The toxin RelE from Sphingomonadaceae posed a mixed chemical problem for an antibody. Much of the site was made of loops in which acidic, basic and greasy side chains sat side by side, so a binder had to suit very different kinds of surface within a small area.

The target sequence: MENGHTIAETQAYIKQAERIGLTAAERAAIKLYLSQHPDTGDLVQGSGGVRKVRFARRGTGKSGGVRVFTFYWRVDEPLYLLAVISKTKQANLSNEQINMLASITKEIKNG

The starting antibody Fv: VH: QVQLVQSGAEVKKPGASVKVSCKASGYIFTKISMNWMRQAPGQGLEWMGWIGRNPIFKKYADKFQGRVTFTLDTSISTAYMELSRLRSDDTAVYYCARIDKETLALAYWGQGTLVTVSS VL: DVVMTQSPLSLPVTLGQPASISCRSSQSLVNYDGDILLHWYLQKPGQSPQLLIYKVSNRASGVPDRFSGSGSGTDFTLKISRVEAEDVGVYYCMQTLGAPDTFGQGTKLEIK

Co-folded model of the target and the binder:
Amino acid sequence: MENGHTIAETQAYIKQAERIGLTAAERAAIKLYLSQHPDTGDLVQGSGGVRKVRFARRGTGKSGGVRVFTFYWRVDEPLYLLAVISKTKQANLSNEQINMLASITKEIKNG
Amino acid sequence: QVQLVQSGAEVKKPGASVKVSCKASGYIFTKISMNWMRQAPGQGLEWMGWIGRNPIFKKYADKFQGRVTFTLDTSISTAYMELSRLRSDDTAVYYCARIDKETLALAYWGQGTLVTVSS
Amino acid sequence: DVVMTQSPLSLPVTLGQPASISCRSSQSLVNYDGDILLHWYLQKPGQSPQLLIYKVSNRASGVPDRFSGSGSGTDFTLKISRVEAEDVGVYYCMQTLGAPDTFGQGTKLEIK
Repeated sequence: MENGHTIAETQAYIKQAERIGLTAAERAAIKLYLSQHPDTGDLVQGSGGVRKVRFARRGTGKSGGVRVFTFYWRVDEPLYLLAVISKTKQANLSNEQINMLASITKEIKNG
Repeated sequence: QVQLVQSGAEVKKPGASVKVSCKASGYIFTKISMNWMRQAPGQGLEWMGWIGRNPIFKKYADKFQGRVTFTLDTSISTAYMELSRLRSDDTAVYYCARIDKETLALAYWGQGTLVTVSS
Repeated sequence: DVVMTQSPLSLPVTLGQPASISCRSSQSLVNYDGDILLHWYLQKPGQSPQLLIYKVSNRASGVPDRFSGSGSGTDFTLKISRVEAEDVGVYYCMQTLGAPDTFGQGTKLEIK
């Protein structure tokens, strides 16, 4: 964990993770993986550089997976965890959600 | 124009600590991170880590983890690097440097601070 | 970590002749925008490093056009078309895609 890339969780991400019911162990595993692979995932078109990363939920009786939306644009910035959604609740982000992500990434880039 | 001005040369004994300062001007200090590098005599450049514009976020190179601390004093636009439990192979010139947002390269460097660790 | 490997490590050159320095990365340096985050620096004797080339082939402000950069995949080259006395120093390639930022070993250019 401490030897990987620095992670910054947004307040929105934290609340969404709680709402989905991600356990402390699941949240730690997501952070560990992403800290070691900060540029992984598929780019979300129109978001200004957000990536979508899938995580399965296993071994704890949880069903379905989650999609984590990340932003990593410079080596000397943290990897931002911007959002997380349940795979079974929503297949894709709406255009409104993509526009919101684009606004967030623009704010991060501008400081 | 961006300027990074570092503190002066230091001589330390093994086991001591050193704190190098880097005063920034020519940009909004709280809008961009600071990087630290070092260079031992006759050797190449070595990255030590970065401290973010929000100083809660930082990254230390594995080699220095547990011995180095980066801090900021935003009131005087100054970044600090402190290296503890010094040993003779810590003798080097220490640099602060800042990335340029457009080139994404370390475009602005301090003048360097020689730290000599000797018995 | 991304390993940057330079060759040669020592480069004696006759004034006015061309010079070429090679840099290889252990992995792709492409970021999300498609930019390749490979840069070249010159450290003149007694000075801080100065940026020469950013993103493979773009000359930094004030850098003479005798300096050029190229590359594809993981192989990159810095060329000096005609070496001048002020070009003496150590040349470094560097990547800024992933932490840690990593440098090549350096190439010391000297006049014969």

Nothing was measured in a lab: every structure and every outcome was computed. Residues are numbered sequentially along each chain, with no antibody numbering scheme. Each variant was compared with the parent sequence, meaning the best design up to that point.

## Light-chain p.Thr96Ser

Predicted binding worsened with light-chain p.Thr96Ser. This CDR-L3 threonine only grazed target Val75, and the serine variant could not be placed confidently on the target. So faint a contact did not explain the cost of losing one methyl group. Threonine stayed.

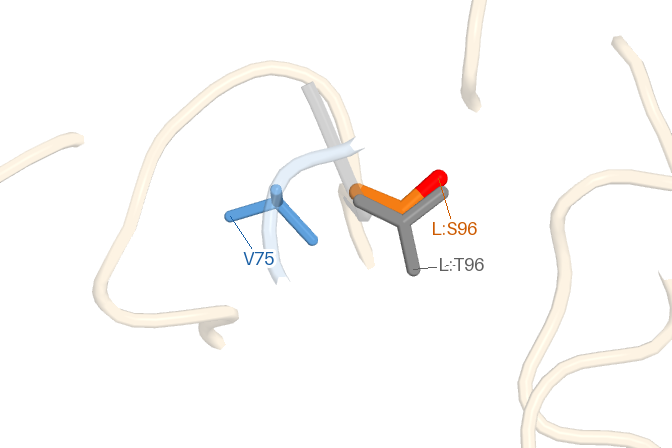
Light-chain p.Thr96Ser laid onto the parent's pose beside target Val75, with the old side chain gray, the new one orange and the target blue. Each close-up shows one of several predicted models, with close polar atoms joined by dashes; the discussion ignores those that don't recur across predictions.

## Heavy-chain p.Arg53Ala

The heavy-chain p.Arg53Ala variant was predicted to bind worse and was set aside. In CDR-H2, the arginine had formed a salt bridge with target Glu77 and a hydrogen bond to the backbone of target Ile108. The variant had no reliable pose, but an alanine side chain can make neither interaction, which probably explained the loss.

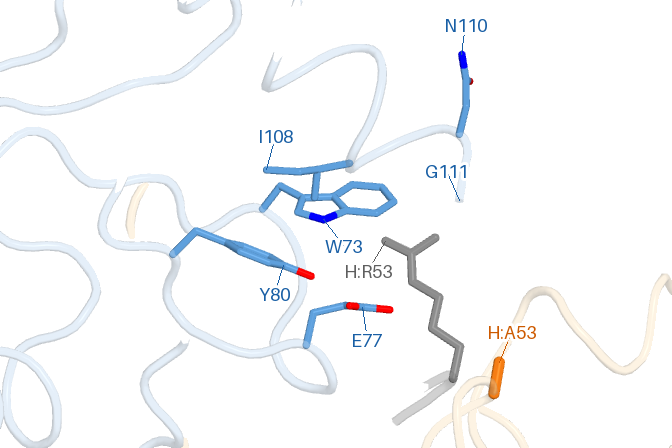
Heavy-chain p.Arg53Ala with target Glu77, Ile108 and their neighbors.

## Light-chain p.Tyr32Asn

In silico, light-chain p.Tyr32Asn left affinity about the same. The CDR-L1 tyrosine had rested against target Gly49 and Trp73 and hydrogen-bonded to target Lys109. Asparagine instead met target Leu43 and Gly49, with hydrogen bonds to the target's Arg51 and its backbone at Gly49 and Tyr72. New polar contacts seemed to offset the missing ring. The parent sequence kept tyrosine.

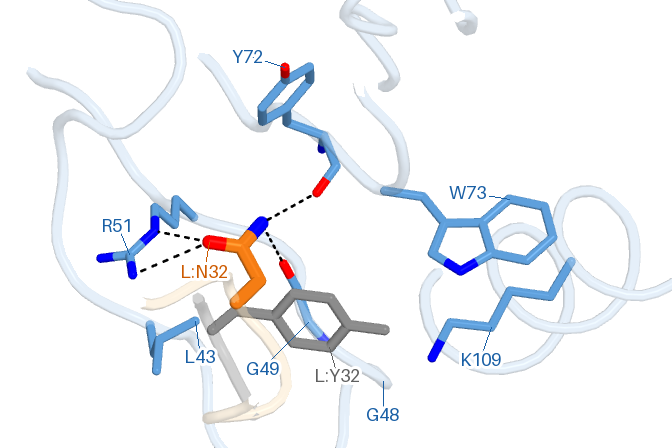
Light-chain p.Tyr32Asn among target Leu43, Gly49, Arg51, Tyr72, Trp73 and Lys109.

## Heavy-chain p.Lys31Phe

The complex bearing heavy-chain p.Lys31Phe was expected to be looser than the parent's. The CDR-H1 lysine barely reached target Asn110 and Gly111, and the variant's placement was uncertain. The contacts offered no clear cause, though the target's chain end may have given a greasy ring little shelter. Lysine was retained.

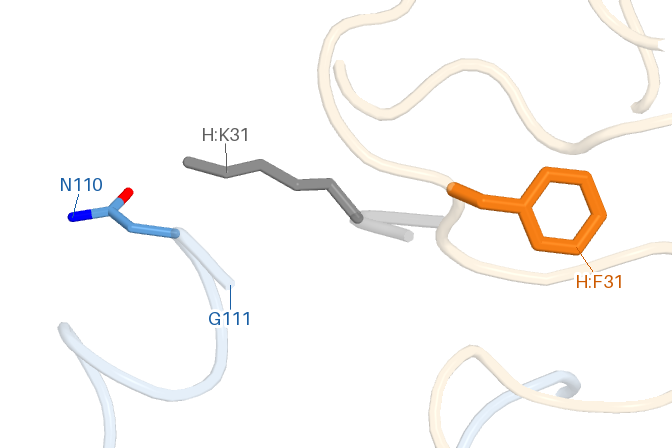
Heavy-chain p.Lys31Phe laid onto the parent's pose near target Asn110 and Gly111.

## Heavy-chain p.Lys59Phe

Modelled binding weakened with heavy-chain p.Lys59Phe, so it was dropped. This CDR-H2 lysine had donated a hydrogen bond to the backbone of target Gly4. A rigid ring may have fitted poorly against that stretch, although there was no trustworthy pose to confirm it.

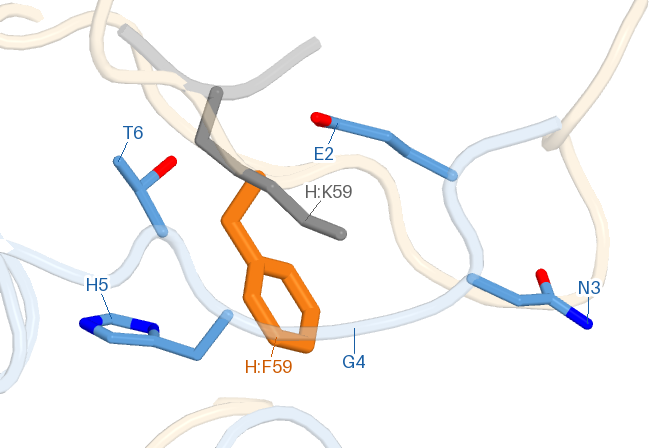
Heavy-chain p.Lys59Phe beside target residues Glu2 through Thr6.

## Light-chain p.Gly98Lys

The light-chain p.Gly98Lys variant was predicted to bind far better. Glycine in CDR-L3 had hardly touched target Tyr72 and Val75, whereas lysine reached target Asp39 and formed a salt bridge. That new charge pair was the likeliest source of the gain.

Elsewhere, light-chain Tyr32 settled against target Lys109 and light-chain Asp101 against target Val75. Heavy-chain Ser33 lost one hydrogen bond to target Asp76, and heavy-chain Ile99 lost contact with target Arg74. This variant became the parent sequence.

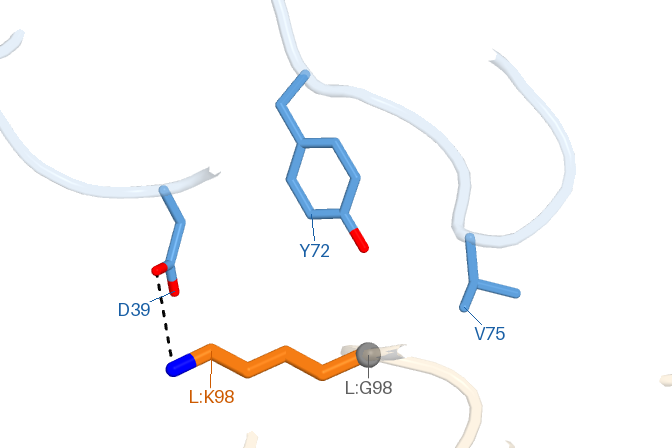
Light-chain p.Gly98Lys with target Asp39, Tyr72 and Val75.

## Light-chain p.Ala99Lys

Light-chain p.Ala99Lys sharply lowered computed affinity and was rejected. The alanine had lightly brushed target His5, Tyr72 and Val75, and no dependable pose emerged for lysine. None of those neighbors was acidic, so a long, charged side chain may have found neither a partner nor enough room.

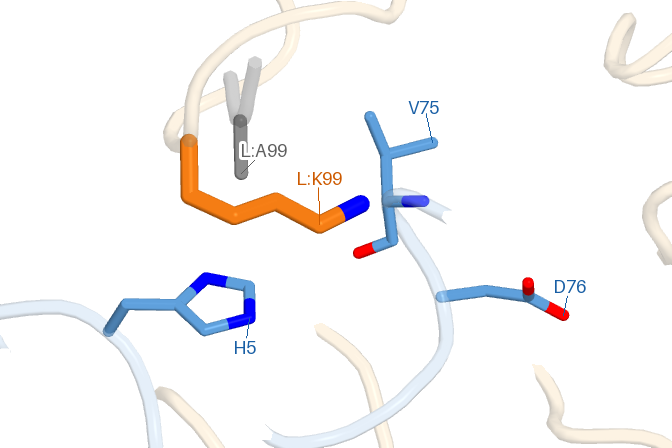
Light-chain p.Ala99Lys with target His5, Val75 and Asp76.

## Light-chain p.Tyr32Asn revisited

With light-chain p.Tyr32Asn, the modelled complex was looser than that of the current parent. Asparagine made the same hydrogen bonds as before but now packed only against target Leu43. The tyrosine it replaced had a broader footprint here, covering target Gly48, Gly49, Trp73 and Lys109, so there was probably more to lose. Tyrosine stayed.

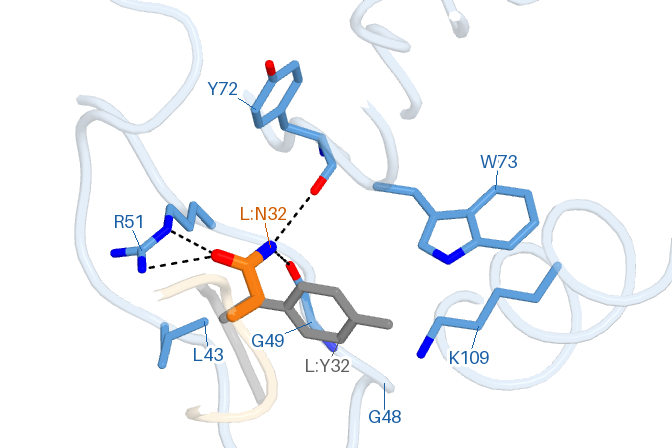
Light-chain p.Tyr32Asn with target Leu43, Gly48, Gly49, Arg51, Tyr72, Trp73 and Lys109.

## Light-chain p.Leu97Tyr

Predicted binding held with light-chain p.Leu97Tyr. The CDR-L3 leucine had used its backbone to hydrogen-bond to target Tyr72, while tyrosine lay against target Asp39 and hydrogen-bonded to it. With nearby packing both gained and lost, this looked like an even trade, and it was not carried forward.

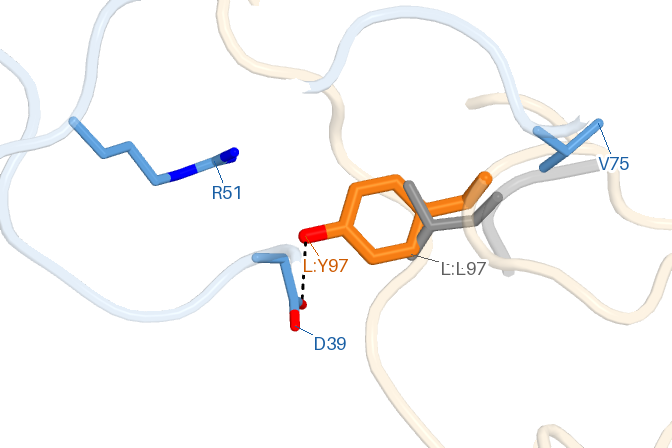
Light-chain p.Leu97Tyr near target Asp39, Arg51 and Val75.

## Heavy-chain p.Leu104Asn

The heavy-chain p.Leu104Asn variant was expected to bind better and became the parent sequence. Both side chains leaned on target Arg74 from CDR-H3. Heavy-chain Ile99 regained its contact with that arginine, while heavy-chain Lys59 lost a hydrogen bond to the backbone of target Asn3. The loop may have sat more comfortably around the arginine, but the contacts did not settle the cause.

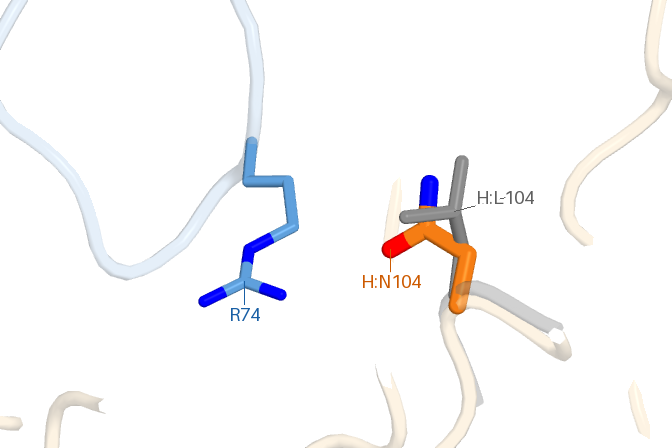
Heavy-chain p.Leu104Asn beside target Arg74.

## Light-chain p.Asp101Ile

In silico, light-chain p.Asp101Ile raised affinity, and the change joined the parent sequence. Both CDR-L3 residues packed against target Val75. Holding a carboxylate against valine costs it favorable contacts with water, so hydrophobic isoleucine was probably the better match. Heavy-chain Lys59 also recovered its bond to target Asn3.

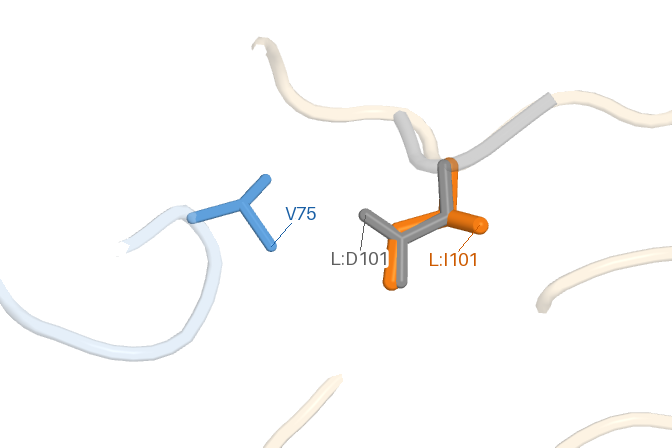
Light-chain p.Asp101Ile beside target Val75.

## Heavy-chain p.Lys101Asn

The complex bearing heavy-chain p.Lys101Asn was predicted to be about as tight as the parent's. At this CDR-H3 position, a hydrogen bond to the backbone of target Lys109 gave way to one with target Arg74. One apparently stood in for the other, and lysine was kept.

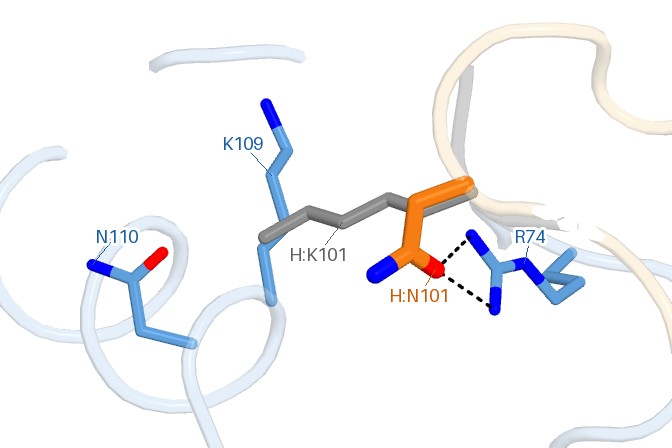
Heavy-chain p.Lys101Asn with target Arg74, Lys109 and Asn110.

## Light-chain p.Thr96Ser revisited

Computed binding held steady with light-chain p.Thr96Ser. Both residues merely skimmed target Val75, so the contacts did not show why a change that had hurt the starting design was tolerated here. Threonine remained.

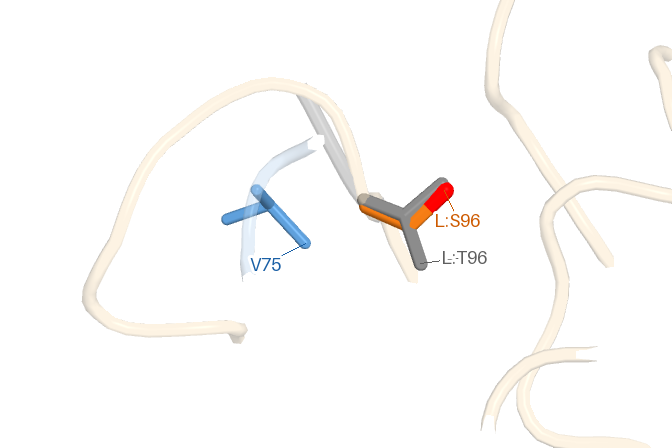
Light-chain p.Thr96Ser near target Val75.

## Heavy-chain p.Lys59Gly

The heavy-chain p.Lys59Gly variant was predicted to bind about equally well and was not adopted. Lysine's hydrogen bonds to the backbone of target Asn3 and Gly4 vanished, leaving glycine in faint contact with target Thr6. Heavy-chain Trp50 and light-chain Leu97 also lost contacts, but heavy-chain Asp62 picked up target Met1 and Glu2, and light-chain Tyr32 reached target Leu43. Since the lysine was dispensable here, phenylalanine's earlier penalty may have come from its bulk, though the parents differed.

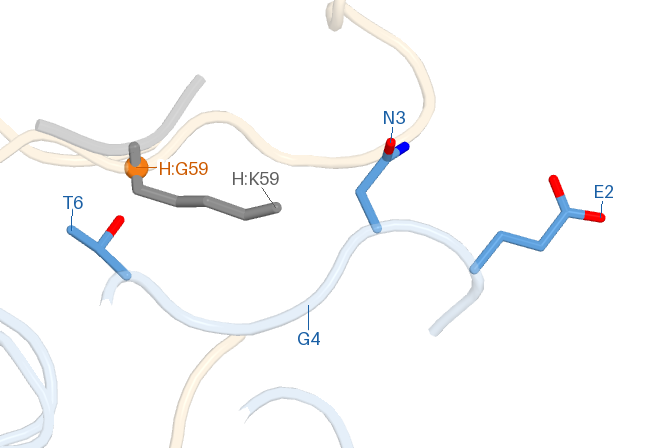
Heavy-chain p.Lys59Gly with target Glu2, Asn3, Gly4 and Thr6.

## Heavy-chain p.Ser33Asp

Heavy-chain p.Ser33Asp greatly lowered modelled affinity. The CDR-H1 serine had nestled against target Asp76 and hydrogen-bonded to its backbone. Aspartate gained a salt bridge with target Arg74 but brought a negative charge close to target Glu77. Repulsion from this acidic loop, along with the lost serine contacts, probably outweighed the new pair. Serine stayed.

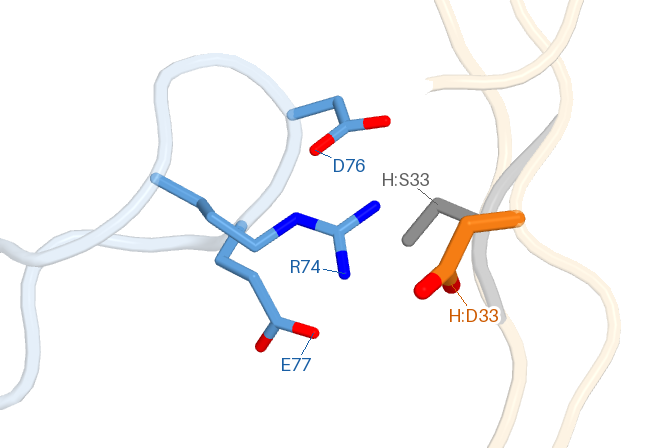
Heavy-chain p.Ser33Asp with target Arg74, Asp76 and Glu77.

## Heavy-chain p.Asn104Phe

With heavy-chain p.Asn104Phe, the complex was expected to be about as tight as before. In this parent, asparagine only grazed target Trp73 and Arg74, whereas phenylalanine pressed against both. The added contact brought no evident benefit, so asparagine remained. The tie also suggested that polarity alone had not given asparagine its edge over leucine.

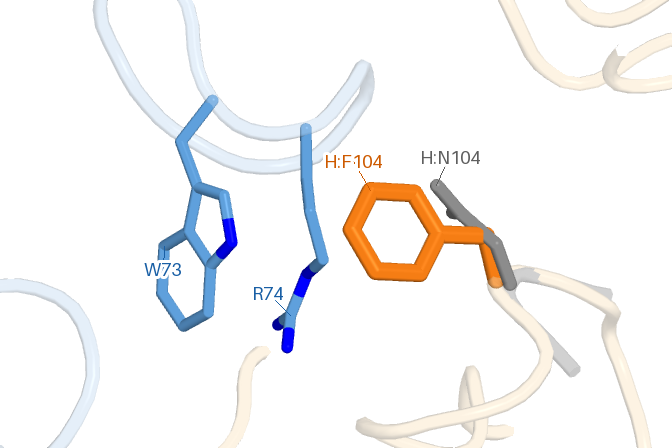
Heavy-chain p.Asn104Phe beside target Trp73 and Arg74.

## Heavy-chain p.Asn104Arg

Predicted binding worsened with heavy-chain p.Asn104Arg, and it was discarded. Arginine replaced asparagine's glancing contacts with a hydrogen bond to the backbone of target Trp73. Placing a positive charge near target Arg74 plausibly cost more than that bond returned.

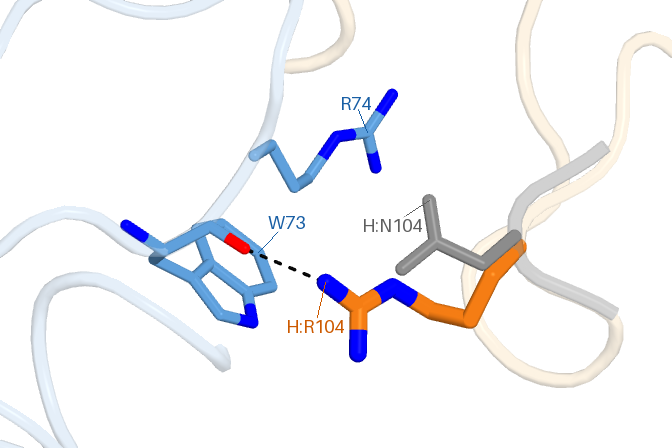
Heavy-chain p.Asn104Arg beside target Trp73 and Arg74.

## What the predictions favored

The best design carried light-chain p.Gly98Lys, heavy-chain p.Leu104Asn and light-chain p.Asp101Ile. It was predicted to bind far better than the start, with a confidently modelled interface.

Its sequence: VH: QVQLVQSGAEVKKPGASVKVSCKASGYIFTKISMNWMRQAPGQGLEWMGWIGRNPIFKKYADKFQGRVTFTLDTSISTAYMELSRLRSDDTAVYYCARIDKETNALAYWGQGTLVTVSS VL: DVVMTQSPLSLPVTLGQPASISCRSSQSLVNYDGDILLHWYLQKPGQSPQLLIYKVSNRASGVPDRFSGSGSGTDFTLKISRVEAEDVGVYYCMQTLKAPITFGQGTKLEIK

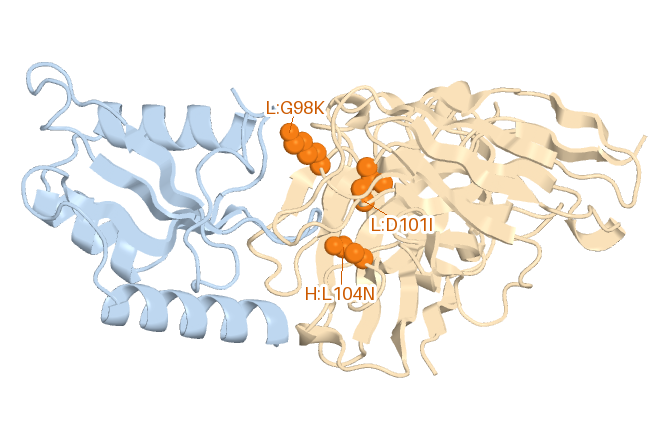
The whole final complex, with the target pale blue, the binder pale orange and side chains that differ from the start as orange spheres.

The modelled interface centered on the target loop from Tyr72 to Pro78. Heavy-chain Asn35, Trp50, Phe57 and Ile99 all engaged it, though none was varied. At the loop's acidic residues, the predictions favored a small, neutral serine at heavy-chain 33 and an arginine at heavy-chain 53 to pair with target Glu77.

On the light chain, they favored a lysine at 98 to reach target Asp39, a hydrophobic side chain at 101 against target Val75 and, once that lysine was present, a tyrosine at 32. Heavy-chain 104 did best with asparagine or phenylalanine, while heavy-chain 101 and light-chain 97 each tolerated an alternative.

The predictions argued most strongly against an acid at heavy-chain 33 and a lysine at light-chain 99. They also disfavored arginine at heavy-chain 104 and phenylalanine at heavy-chain 31 or 59. On this mixed surface, an added charge appeared to help only where it met an opposite charge without crowding a like one.